Student: The target is a DUF2690 domain-containing protein from an unclassified Streptomyces.

Target sequence: MRLICGIGPDTLTTYRTATGTHVELRYSPKCGASWARTWGTRIGDRVEVTAGGPTHGVRIGTEDDTETYVYTGMAAARPGSTVRACFRPASAEGERECVEARVAEAATTARPPSPT

Starting binder: QEALALLREFKRRLEKARSDDEFASALAEIFERIIQNEQLRRVYQRYRRRLERLYEAFERALRDGEDGEEYWIFAALFFDSLERYLRREEQ

The predicted pose of the binder on its target:
Amino acid sequence: MRLICGIGPDTLTTYRTATGTHVELRYSPKCGASWARTWGTRIGDRVEVTAGGPTHGVRIGTEDDTETYVYTGMAAARPGSTVRACFRPASAEGERECVEARVAEAATTARPPSPT
Amino acid sequence: QEALALLREFKRRLEKARSDDEFASALAEIFERIIQNEQLRRVYQRYRRRLERLYEAFERALRDGEDGEEYWIFAALFFDSLERYLRREEQ
């Protein structure tokens, strides 16, 4: 059942772009899927997400879109996967900004991993 | 606060649904409780037009067995928007 995927997801990371737009990576463990949600956008802005497979994107096309959360489609993701979202501002002169996060492994009571 | 606790309860109820019919029934009960809560009702009324468009797409998807993006986005937008407003009002 795919209806539940958007209910109670984990937030992997949140990022604020140079233009003030927010891009947030979300993950549903129930569905094994991740997506980006975005707000504070302008018409023509684009957000894309991938977890190593096909890229899923959305373009901000209407004034209504700029006033609410907008979501990409879902990318299949599992614990241990790296998920990336990239933002492209509507201005041709704006720089592409990307953020990554790793989907956490199932909790094993282990706290911090040893750094290397 | 109390409204955020209600949202968590509603999300838990929806997470237990085993079919789209159970999901729709739970959602209808949740809407009834939302109109009884002043904070939640205000947020619902502010976004009413957008939520109604998404709800119509959701109902079509249920009727037609379609798995379009509108299908899961309706619930996500509804609860995410409520949560956002409640948190901003407490700042």

Tutor: All the structures and binding changes here come from computation, not measurement.

Student: R84L in the binder: good idea or bad idea for binding?

Tutor: A very bad idea, by the prediction. R84, on helix 5, lies against the target's W39 and Y69, and with leucine the binder has no reliable placement. Arginine's long reach and flat, charged tip may suit those aromatic rings better.

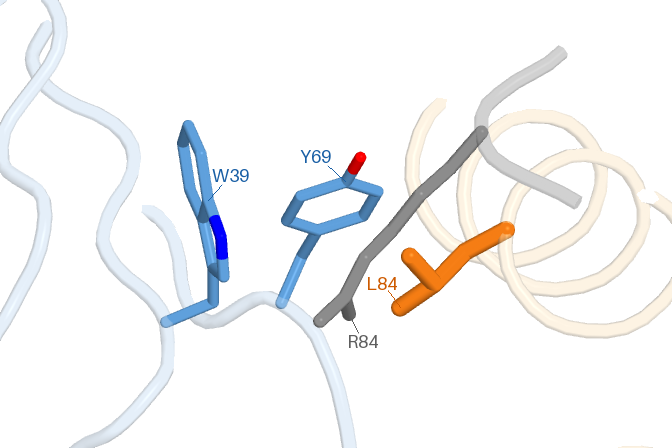
R84L beside the target's W39 and Y69, with the old side chain gray, the new one orange and target residues blue. Only one of the repeated predictions is pictured each time, with dashes for its possible hydrogen bonds; the text follows the consensus of the predictions, so the two can differ.

Student: Does F23Y weaken or strengthen the association?

Tutor: It is predicted to weaken it greatly. F23, on helix 2, rests against the target's L3, I4 and I7. Tyrosine leaves the docking uncertain, perhaps because it adds bulk and a polar hydroxyl at a greasy patch.

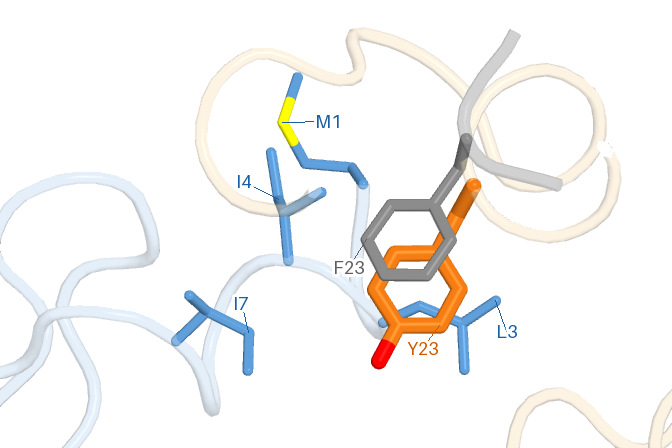
F23Y with the target's M1, L3, I4 and I7.

Student: Should S81A count as a downgrade?

Tutor: Yes, a steep predicted downgrade, with no dependable binding arrangement. S81, on helix 5, only grazes the target's Y69, so the contacts don't explain why removing its hydroxyl costs so much.

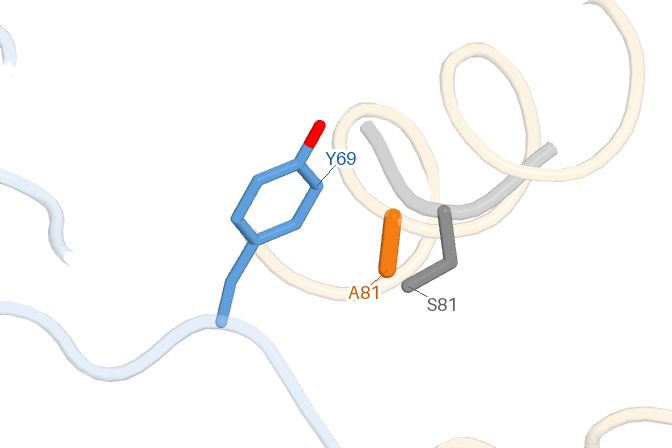
S81A overlaid on the earlier pose, near the target's Y69.

Student: Does R18L hold the target more tightly?

Tutor: Seemingly not; its modelled grip loosens sharply. The binder's loop residue R18 just brushes the target's M1, and the leucine variant has no clear docking position. A charge is lost, but so faint a contact doesn't account for the result.

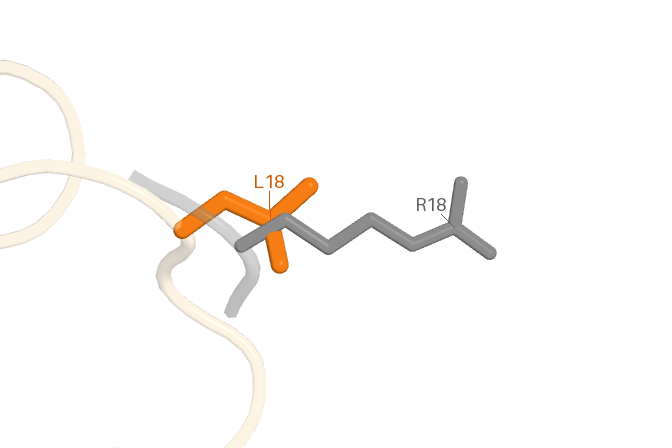
R18L, with no target residue near enough to be drawn.

Student: Would F23V be a step backward?

Tutor: No, a big predicted step forward, and it becomes the current lead. Valine still meets the target's L3, I4 and I7, but the binder shifts. Its D20 now touches the target's R2 and hydrogen bonds to the backbone of L3 and I4. In exchange, the binder's R50 loses its salt bridge to the target's E67, and its W72 and A76 leave the target's G6. Taken with F23Y, this suggests that a small hydrophobic side chain lets helix 2 settle better.

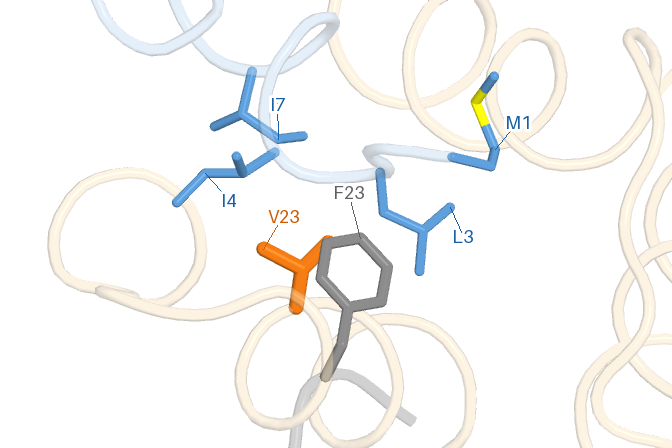
F23V with the target's M1, L3, I4 and I7.

Student: E15K on the new lead: good idea or bad?

Tutor: Bad; predicted binding plunges and the placement becomes unreliable. E15, on helix 1, makes only glancing contact with the target's I7. Reversing its charge could upset the local electrostatics, but that contact offers no explanation.

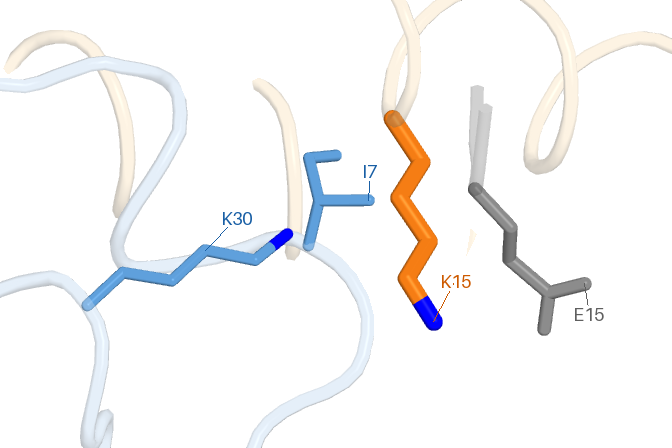
E15K overlaid on the earlier pose, with the target's I7 and K30.

Student: Does A76I weaken or strengthen the association?

Tutor: Neither, as modelled, so the lead stays. On helix 5, isoleucine touches the target's Y71 just as alanine does. Meanwhile the binder's W72 loses the target's W35, and its I73 loses the target's Y71. The extra bulk seems tolerated but finds no new partner.

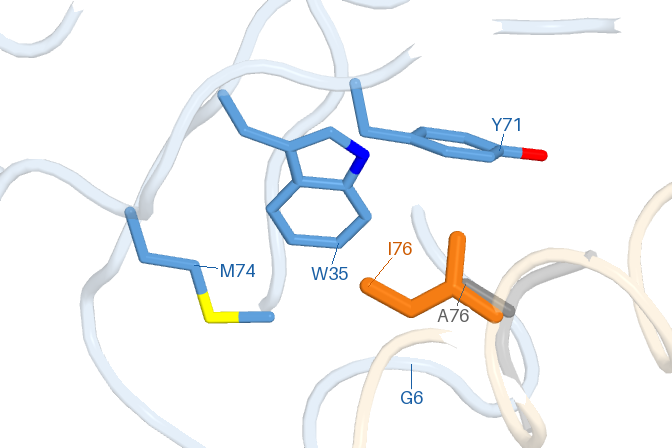
A76I with the target's G6, W35, Y71 and M74.

Student: Is F79V a downgrade from the current lead?

Tutor: Yes, a severe one in the prediction. F79, on helix 5, covers the target's I7 and G8, and valine yields no trustworthy complex. Glycine leaves backbone exposed for a broad ring to lie on, and valine is probably too short to reach it.

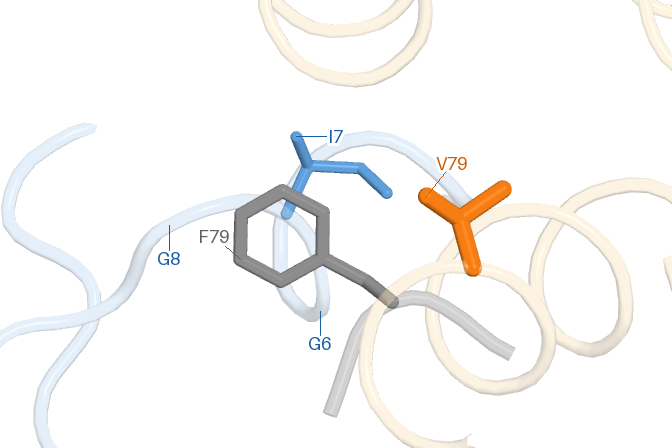
F79V overlaid on the earlier pose, with the target's G6, I7 and G8.

Student: Does Y47Q hold on more tightly?

Tutor: Seemingly not; its computed grip stays similar, and the lead is unchanged. The binder's loop residue Y47 leans on the target's T68, while glutamine merely skims E67 and T68. The ring appears to contribute little here.

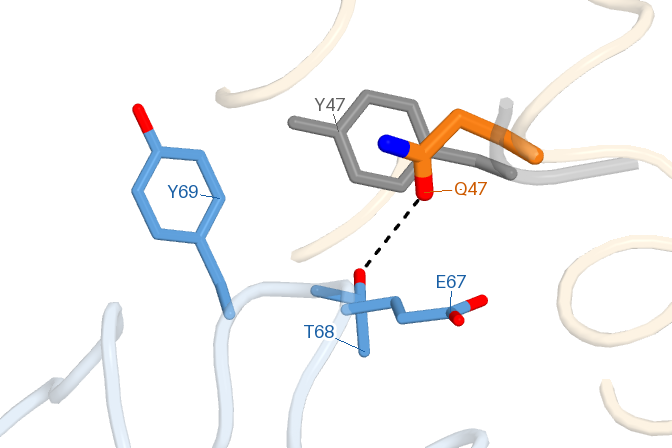
Y47Q with the target's E67, T68 and Y69.

Student: Would D67P be a step backward?

Tutor: Yes, predicted binding worsens drastically. D67 sits in a binder loop against the target's M1, and with proline the docking is in doubt. Proline removes a charge and restricts the backbone, either of which might disturb the loop.

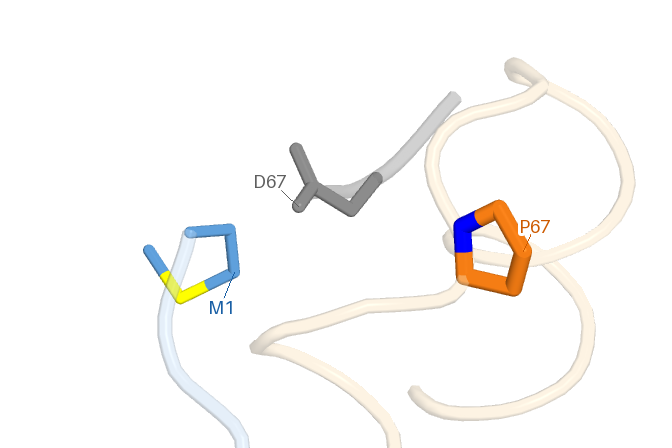
D67P overlaid on the earlier pose, near the target's M1.

Student: How about D20E, good idea or bad?

Tutor: Bad; expected affinity falls a long way. D20, on helix 2, touches the target's R2 and L3 and hydrogen bonds to the backbone of L3 and I4. Glutamate loses all that and only brushes M1. The binder's V23 also loses the target's I4 and I7, and its F79 loses G8. New contacts from the binder's K11, D67 and W72, to the target's I7, R2 and L3 respectively, don't compensate. Aspartate likely caps the start of the target's short helix, where backbone NH groups are free, and one extra carbon spoils the geometry.

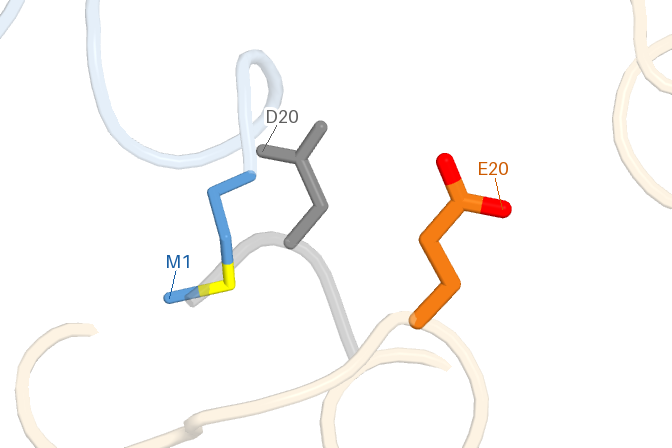
D20E near the target's M1, with the old binder overlaid on the new pose.

Student: Does S19L weaken or strengthen the association?

Tutor: It weakens it heavily in the model, leaving no convincing placement. The binder's loop residue S19 has just a light touch on the target's I4, which explains little. Serine often stabilizes the start of a helix, so leucine might unsettle neighboring D20.

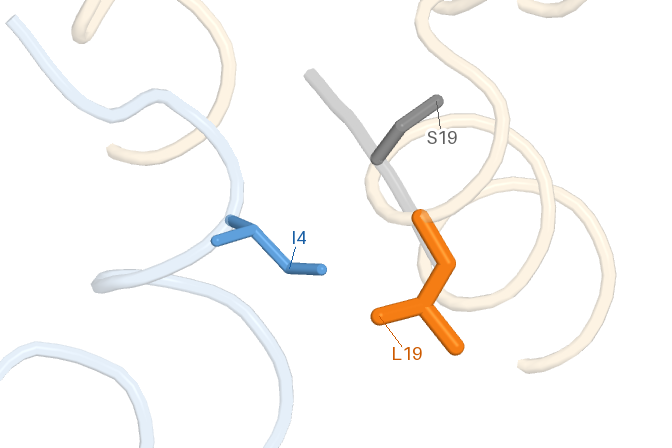
S19L overlaid on the earlier pose, near the target's I4.

Student: Should L77Y be considered a downgrade?

Tutor: Yes, a predicted downgrade. L77, on helix 5, nestles against the target's Y69 and Y71. Tyrosine keeps both and adds a hydrogen bond to the target's T68, while the binder's A76 regains the target's G6. The contacts don't explain the decline, but they show that an added hydrogen bond needn't help.

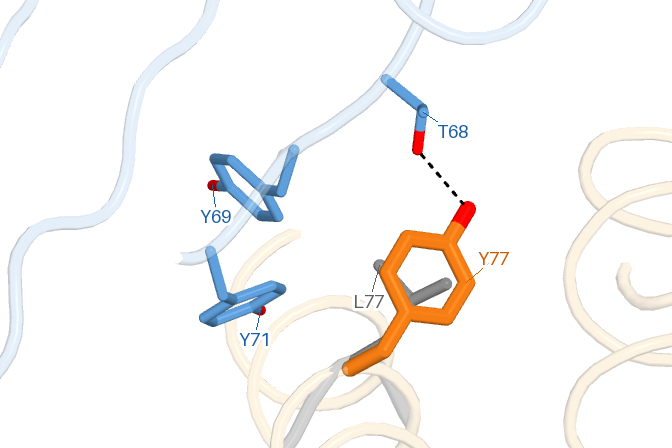
L77Y with the target's T68, Y69 and Y71.

Student: Does A76F hold the target more tightly?

Tutor: Seemingly yes; predicted binding improves, and this becomes the current lead, keeping F23V. Alanine touches only the target's Y71, whereas phenylalanine also reaches M1, L3, C5, G6 and W35, and has a backbone hydrogen bond to Y71. The binder's F79 gains the target's G6, though its W72 loses the target's W35 and M74, and its I73 loses Y71. The long, flat ring apparently fills a hollow that branched isoleucine cannot.

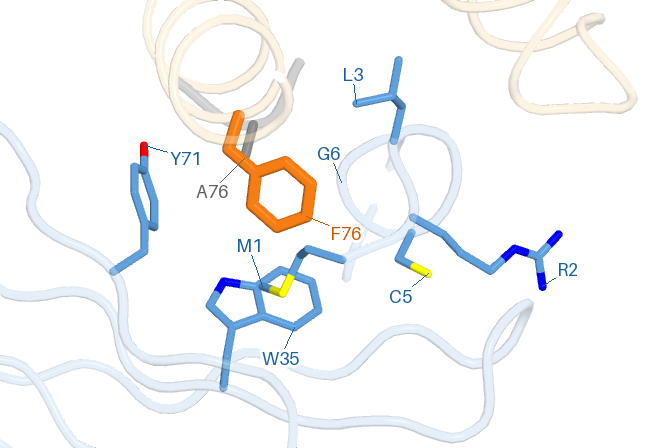
A76F with the target's M1, R2, L3, C5, G6, W35 and Y71.

Student: Would W72H be a step backward from there?

Tutor: Yes, a long predicted step back. W72, on helix 5, contacts the target's M1 and Y71, and histidine gives no credible docking. Its smaller, more polar ring probably covers those hydrophobic side chains poorly.

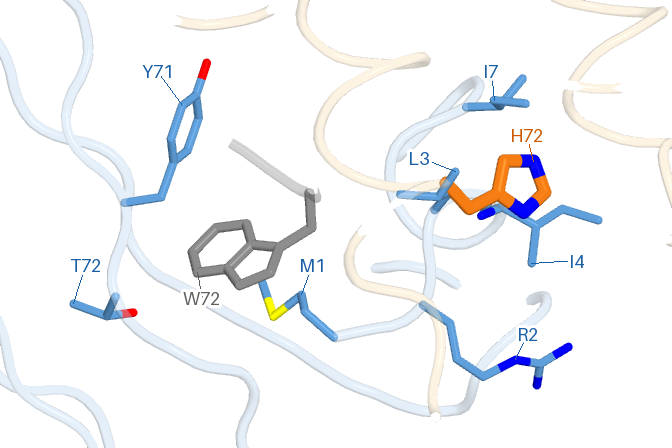
W72H overlaid on the earlier pose, with nearby target residues including M1, L3 and Y71.

Student: And L54R, good idea or bad?

Tutor: Bad; computed binding drops steeply and the placement turns uncertain. L54, on helix 4, has no consistent contact with the target, so interface contacts can't explain it. A charge there may disrupt the binder's own packing.

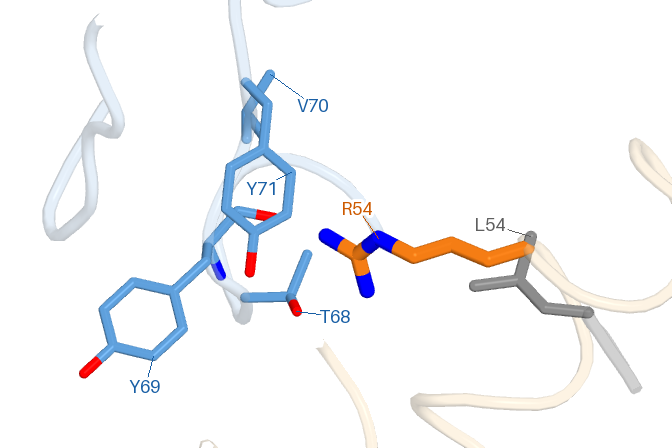
L54R overlaid on the earlier pose, with the target's T68, Y69, V70 and Y71.

Student: Which design comes out best?

Tutor: F23V+A76F, which is predicted to bind far better than the start and has a confidently modelled interface.

Final binder: QEALALLREFKRRLEKARSDDEVASALAEIFERIIQNEQLRRVYQRYRRRLERLYEAFERALRDGEDGEEYWIFAFLFFDSLERYLRREEQ

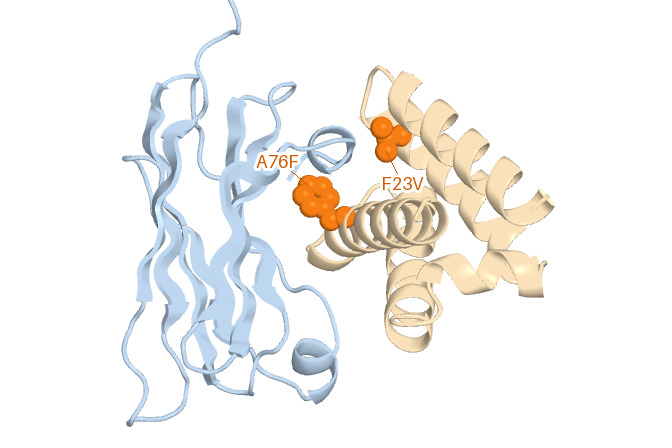
The final complex, with the target pale blue, the binder pale orange and the changed side chains at 23 and 76 as orange spheres.

Student: So what does this target want from a binder?

Tutor: On helix 2, the predictions favor aspartate at 20 to meet the backbone of the target's L3 and I4, and a compact hydrophobic valine at 23 against its L3, I4 and I7. On helix 5, they favor phenylalanine at 76 between the target's L3, W35 and Y71, supported by the binder's large rings W72 and F79, with leucine at 77 against the target's Y69.

Salt bridges complete the modelled interface. The binder's R50 and R53 pair with the target's D65 and D64, its D80 with the target's R26 and R37, and its E83 with R26, though no swap tests them directly.

The predictions argue against lengthening the binder's D20, putting tyrosine at 23 or 77, shrinking 72 or 79, or placing proline at 67. Position 47 tolerates glutamine, but a peripheral position isn't necessarily free to change: the swaps at binder positions 15, 18, 19, 54, 81 and 84 all bring large predicted losses.